Designing a minibinder against GrpE

The starting design is a 66-residue minibinder that lays two helices along a largely helical surface of its target, the protein GrpE from Candidatus Beckwithbacteria.

Target sequence: MAKKNLQEEQLKRALADYQNLKKRVEGERLEFVKYVLEQFLLKLLPVVDDLEAAEAHIKDQGLTLAVDKLKTILNEEGVKEMNLLNQVFDPKLAECLELAPGKKDQVVSVAQKGYLLNDKVLRPARVKVGKGDL

Starting design: MRELIRRASEKWERIARRVEEAERRLSSREEALREFYGGYMEHIMRLVREIDEIFDLIDRHFEERQ

The two are predicted to dock like this:
């Protein structure tokens, strides 16, 4: 006459608990990895800002190629530039620095580019918004 | 305008140094940490090398290695 072994049921329960903990730890690890890459990409954006400003003033073909290579790296990582000029100001995407001449509630200039990472805001833009003078 | 390139390079060098320090600390200790972050760190280090190459191209193009 065989009885079910209480130790076998306790072992099965412990293994299930272990496997659930393991899945949770792995999930937390993956979220942390994403966060660290996010922070790396966020810190890179001021470097891009400075190079773009230099490229705009110097207008050198070699510098333009270097800036384009850097933008390609960002795009391959899922970083996309926002396109806010002449659109309605959205405080979820941008910070208003000041009001300026132009159409009311529309972005009239972009002082600092905003970026998305996989459709999430990585860095909001900094913009000037029209005050509505005709 | 070359001031903006120098500023960008300095900002990048700070980022690269911090990543390199993190990679050294990861590779030198804590086997569990190496398993957690090893492939991820390799990806970031590849990005660092690609960006270093971009700045090397800029330097060579302008002959401004100083």
């Amino acid at each position: 006459m065989a009885k079910k072994n209480l130790q076998e049921e306790q072992l099965k329960r412990a293994l299930a608990d272990y496997q659930n903990l393991k899945k949770r730890v792995e999930g937390e690890r993956l979220e942390f990895v994403k966060y660290v890459l996010e922070q790396f990409l966020l810190k890179l954006l001021p470097v891009v800002d400075d190079l773009e400003a230099a490229e705009a003033h110097i207008k050198d073909q070699g510098l333009t190629l270097a800036v384009d290579k850097l933008k390609t790296i960002l795009n391959e990582e899922g970083v996309k530039e926002m396109n806010l000029l002449n659109q309605v100001f959205d405080p979820k995407l941008a910070e208003c620095l000041e009001l300026a001449p132009g159409k009311k509630d529309q972005v009239v200039s972009v002082a600092q580019k905003g970026y998305l990472l996989n459709d999430k805001v990585l860095r909001p833009a900094r913009v000037k918004v029209g005050k509505g003078d005709l | 305008m070359r001031e903006l390139i120098r500023r960008a390079s300095e900002k990048w060098e700070r980022i690269a140094r911090r990543v390199e320090e993190a990679e050294r600390r990861l590779s030198s200790r804590e086997e569990a940490l190496r398993e957690f972050y090893g492939g991820y760190m390799e990806h970031i280090m590849r990005l660092v090398r690609e960006i270093d190459e971009i700045f090397d191209l800029i330097d060579r193009h302008f002959e401004e290695r100083q």

None of these binders has been made or tested; all structures and binding outcomes are computed predictions.

On the binder's first helix, W12, I15 and V19 gather around target F40, while R7 and K11 form salt bridges with target D50. The second helix runs from binder F36, against target R29, to binder F62, against target D60 and L63. In between, binder I44, L47, I51, I54, F55 and I58 cover a hydrophobic strip that includes target F40, L44, L51 and L70. Each candidate alters the parent sequence, meaning the best design so far.

1. Here L4H+R46M+F62H is examined. Predicted binding is greatly diminished. In the parent sequence, binder L4 rests on target A53 and A54, binder R46 grazes target E77, and binder F62 meets target D60 and L63. The candidate cannot be placed reliably on the target. Polar histidines may suit those largely nonpolar contacts poorly, but no single change can be blamed.

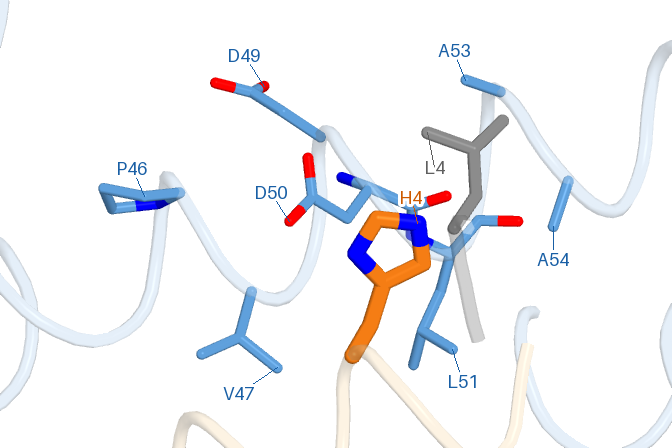
L4H is laid onto the earlier design's pose near target D50, A53 and A54, with the old side chain gray, the new one orange and target residues blue. Here and below, any dashes link polar atoms that lie close in one sampled model; the description keeps to bonds found in a majority of the models.

2. The L4N candidate is built from the parent sequence. It is predicted to bind about equally well. Binder N4 keeps target A54 but leaves A53, and binder R7 loses its salt bridge to target D50. Neither the leucine nor that bridge seems essential, though the change is not adopted.

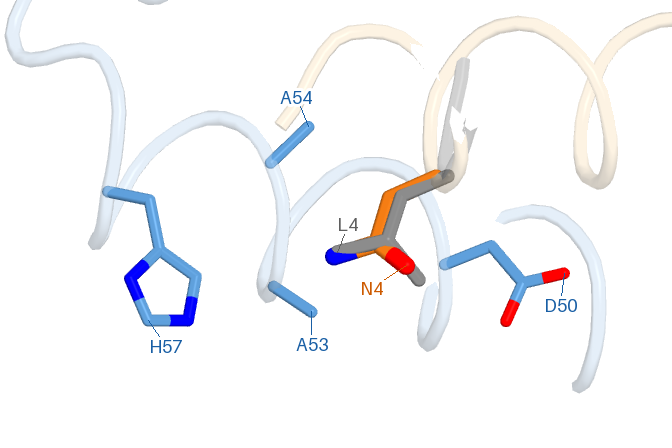
L4N is shown with target D50, A53, A54 and H57.

3. In the presence of I15E, modelled binding appears greatly diminished. Binder I15 lies against target F40 and K43; with glutamate, no dependable binding arrangement emerges. Although an acid could pair with the lysine, burying charge beside the phenylalanine probably costs more than that would return.

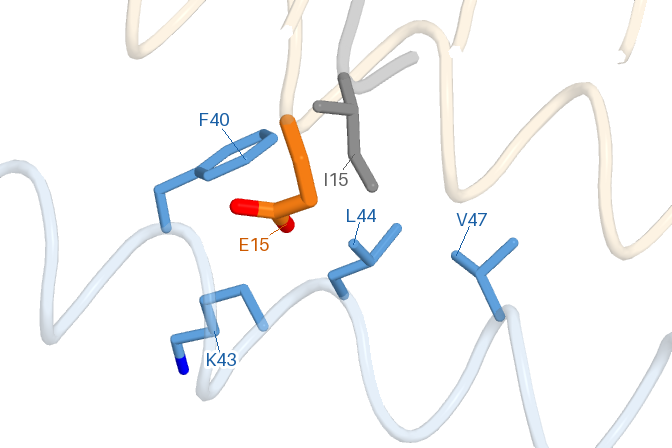
I15E is shown with target F40, K43, L44 and V47.

4. Here L4P+K11H+F36R is examined. Computed binding falls steeply. Binder P4 retains only target A54, and binder H11 touches target P46 and V47 without lysine's bridge to D50. Binder R36 trades target R29 for a salt bridge with E26, while binder M1 and L57 lose their contacts. The missing D50 bridge and a proline-distorted first helix are both plausible causes.

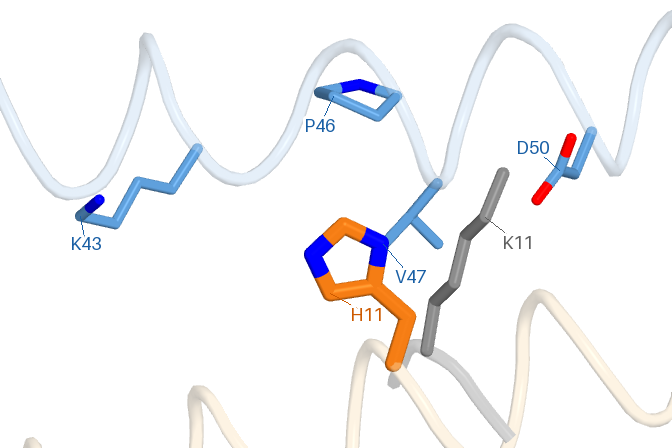
K11H is shown with target K43, P46, V47 and D50.

5. The L4Y candidate is built from the parent sequence. It is expected to bind neither much better nor much worse. Binder Y4 keeps target A53 and A54 and also reaches D50. The site seems to have room for a ring without rewarding it, so the starting design stays.

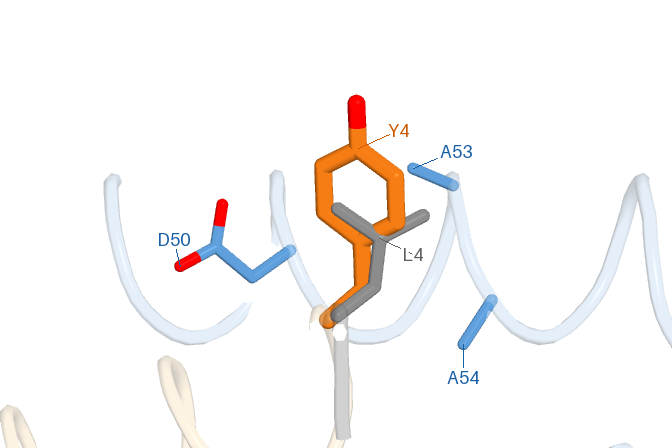
L4Y is shown with target D50, A53 and A54.

6. In the presence of L4N+F36P+I44L, predicted binding is enhanced. Where binder F36 touched only target R29, P36 also nestles against target L30 and V33. Proline's compact ring offers nonpolar surface and is often tolerated near the start of a helix, as here. Binder L44 keeps target F40, which binder V48 leaves, and binder N4 touches only target A54. Since L4N alone was neutral, the other two changes are likelier contributors, but they are not separated. All three enter the parent sequence.

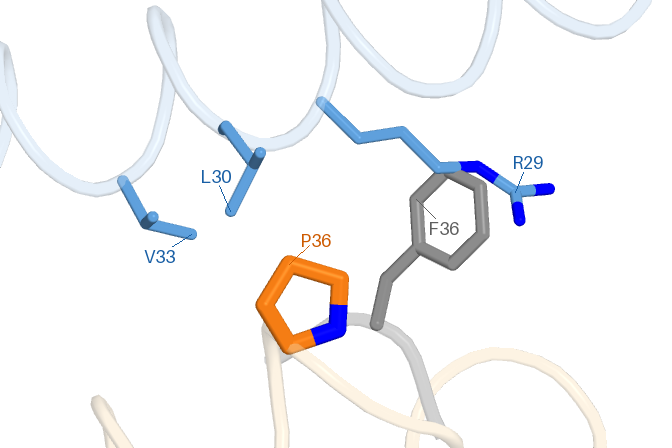
F36P is shown with target R29, L30 and V33, the old binder laid onto the new pose.

7. Here L44T+L47M+I51L is examined. Modelled binding is sharply diminished. Binder T44 gives up target F40 and only brushes L37. Binder M47 adds target L41 and I73 to F40 and E77, while binder L51 keeps target L44 but exchanges L70 for I73. Nearby contacts shift too: binder W12 loses target V47, and binder V48 regains target F40. A small polar threonine may leave this hydrophobic center poorly filled, though any of the three changes could contribute.

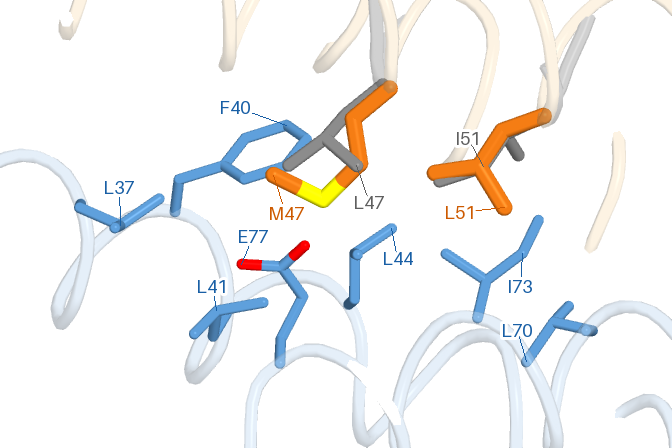
L47M and I51L are shown with target F40, L41, L44, L70, I73 and E77.

8. The R2D candidate is built from the parent sequence. It is predicted to be the stronger binder. Binder R2, in the loop before the first helix, has no stable target partner, whereas D2 hydrogen-bonds to target H57 and rests on I58. A short carboxylate can readily accept a hydrogen bond from histidine, which probably secures this end of the binder. R2D is carried forward.

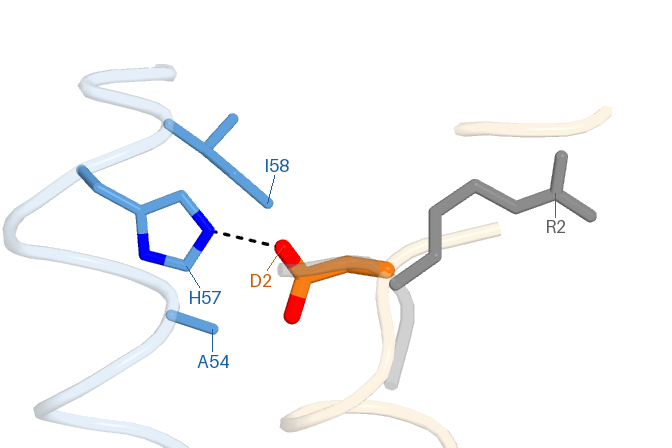
R2D is shown with target A54, H57 and I58.

9. In the presence of P36M, computed binding appears much weaker. Binder M36 retains target R29 but loses L30 and V33, leaving the same limited contact that phenylalanine had. This single change suggests that proline's close fit, or the backbone shape it imposes, matters more here than hydrophobic bulk.

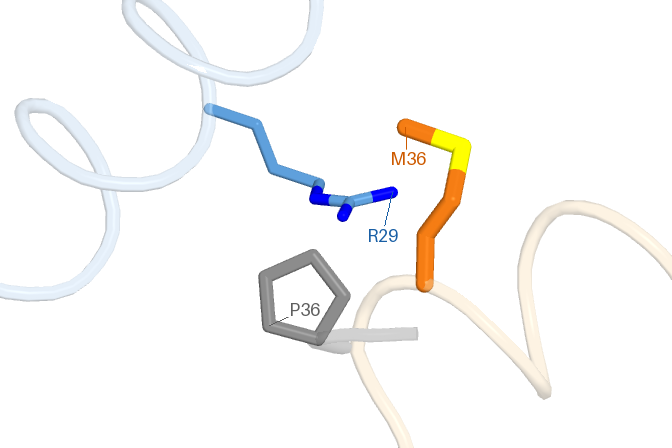
P36M is shown with target R29, the old binder laid onto the new pose.

10. Here R65K is examined. Predicted binding is essentially unaffected. Near the end of the binder's second helix, either positive side chain forms a salt bridge with target D60, so the chemistry hardly changes. The parent sequence keeps R65.

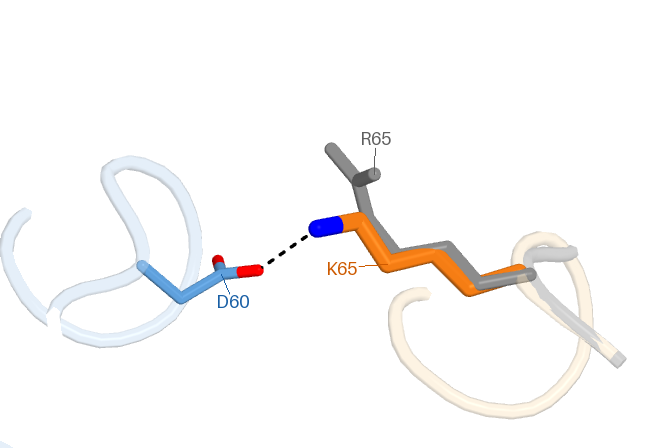
R65K is shown with target D60.

11. The Y37F candidate is built from the parent sequence. Its expected affinity is about the same. Binder Y37 lies against target R29, F32 and V33, and F37 keeps the latter two. The hydroxyl and the contact with target R29 seem dispensable, but with nothing clearly gained, tyrosine stays.

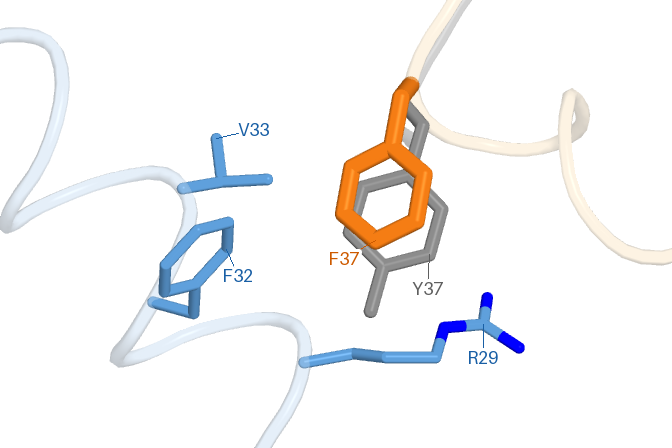
Y37F is shown with target R29, F32 and V33.

12. In the presence of R18E+P36M+Y37F, modelled binding appears greatly diminished. Binder E18 turns a like-charge encounter with target K43 into a salt bridge, and binder F37 keeps all of tyrosine's partners. Binder M36 gains a backbone hydrogen bond with target R29 but again loses L30 and V33. Given candidate 9, removing proline is the likely cause, and it could mask any benefit from the new charge pair.

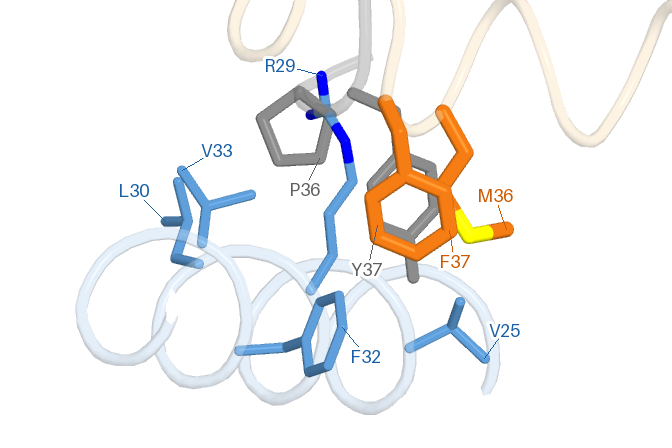
Y37F and P36M are shown with target R29, L30, F32 and V33.

13. Here N4V is examined. Predicted binding is diminished. In the current parent sequence, binder N4 touches target A53 and A54; valine touches target D50 and A54 instead. Binder D2 also loses its hydrogen bond to target H57. Since leucine and tyrosine were tolerated earlier, hydrophobicity is an unlikely culprit, and valine's branching near the backbone may instead displace this end of the binder.

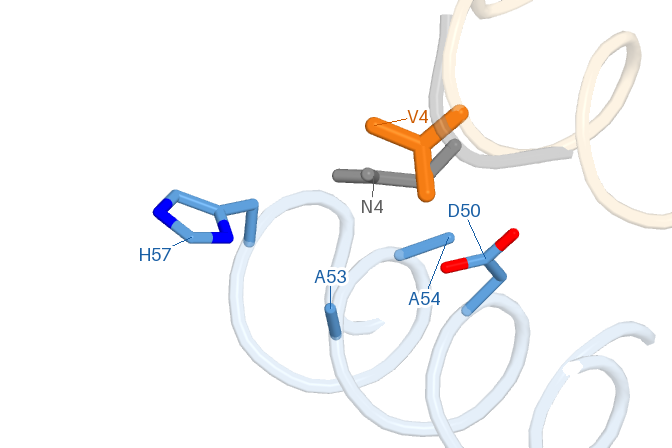
N4V is shown with target D50, A53, A54 and H57.

14. The P36M+Y40F+D59F candidate is built from the parent sequence. The two are predicted to bind about equally well. Binder M36 again meets only target R29, with a backbone hydrogen bond. Binder F40 adds target V36 to tyrosine's V33 and L37, while binder position 59 has no lasting target contact before or after. Better nonpolar coverage by Y40F may offset the lost proline, but an indirect effect of D59F cannot be excluded. The changes are not adopted.

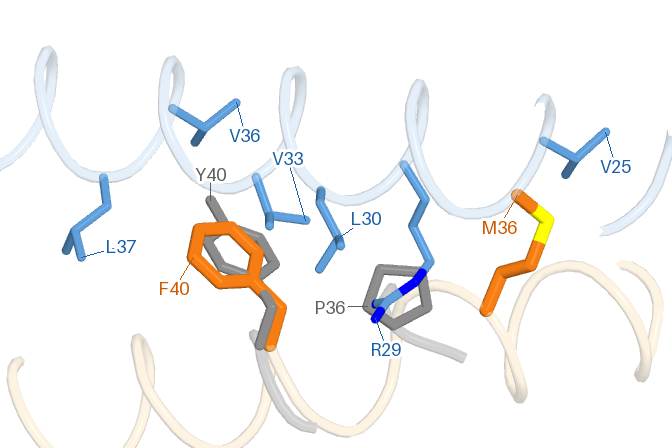
Y40F and P36M are shown with target R29, L30, V33, V36 and L37.

15. In the presence of Y37F+I54W+F62Q, computed binding appears far weaker. In the parent sequence, binder I54 fits among target A66, K69 and L70, and binder F62 covers target I58, D60 and L63. The candidate's placement is too uncertain to assign new contacts. Y37F was neutral alone, so suspicion falls on crowding by tryptophan, loss of nonpolar cover with glutamine, or both.

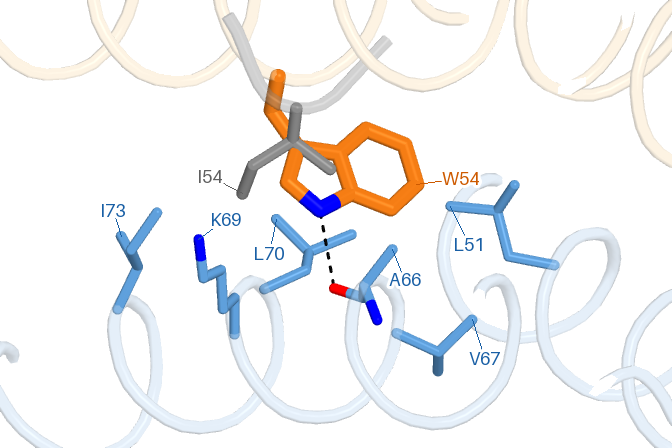
I54W is shown with target A66, K69, L70 and I73.

16. Here R65N is examined. Predicted binding is about unchanged. Binder N65, shorter and uncharged, loses the salt bridge to target D60 and finds no steady replacement. That bridge apparently adds little, perhaps because water competes for charges at the interface edge. R65 is retained.

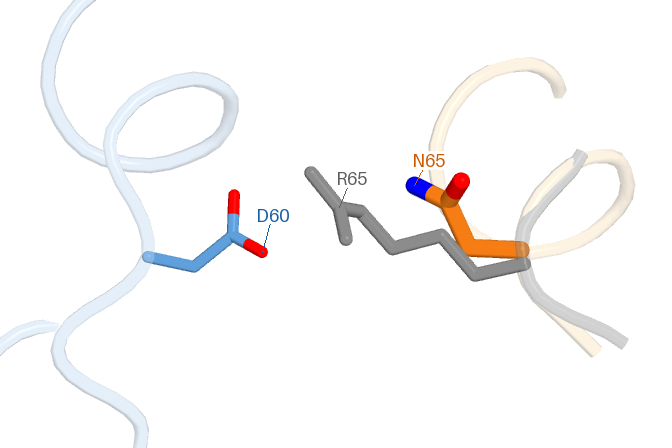
R65N is shown with target D60.

The best design overall is candidate 8, which carries R2D+L4N+F36P+I44L relative to the start. It is predicted to bind far better than the starting design, and its interface is modelled with confidence.

Final design: MDENIRRASEKWERIARRVEEAERRLSSREEALREPYGGYMEHLMRLVREIDEIFDLIDRHFEERQ

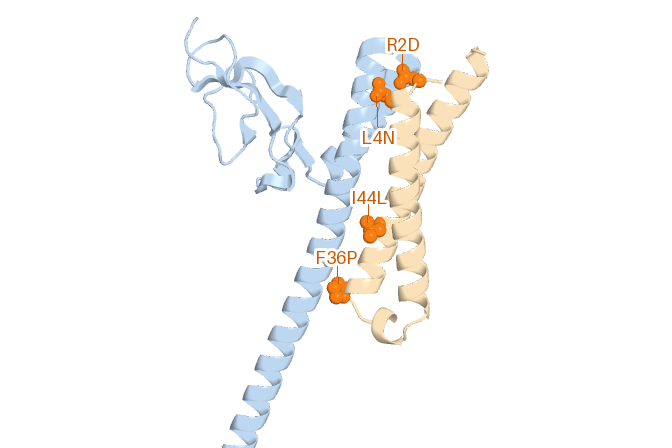
The whole final complex is shown with the target pale blue, the binder pale orange and the side chains that differ from the start as orange spheres.

Against GrpE, the predictions favor a continuous hydrophobic center. Binder W12, I15, V19, L44 and L47 surround target F40, and binder I51, I54, F55, I58 and F62 extend the cover toward target L70, L51 and L63. Several of these positions were never varied, so their importance is inferred from contacts, as is that of the hydrogen bonds from binder H43 and H61 to target E77 and D60.

At the edges, the predictions favor proline at binder position 36, against target R29, L30 and V33, and aspartate at position 2, hydrogen-bonded to target H57. Binder K11, paired with target D50, seems worth keeping, though it was never changed alone. Binder position 4 accepts leucine, asparagine or tyrosine, position 37 accepts tyrosine or phenylalanine, and position 65 needs no charge.

The predictions disfavor an acid at binder position 15, valine at 4 and uncompensated loss of proline at 36. More tentatively, because the evidence comes from combined changes, they argue against polar side chains at binder positions 44 and 62 and a bulky ring at 54.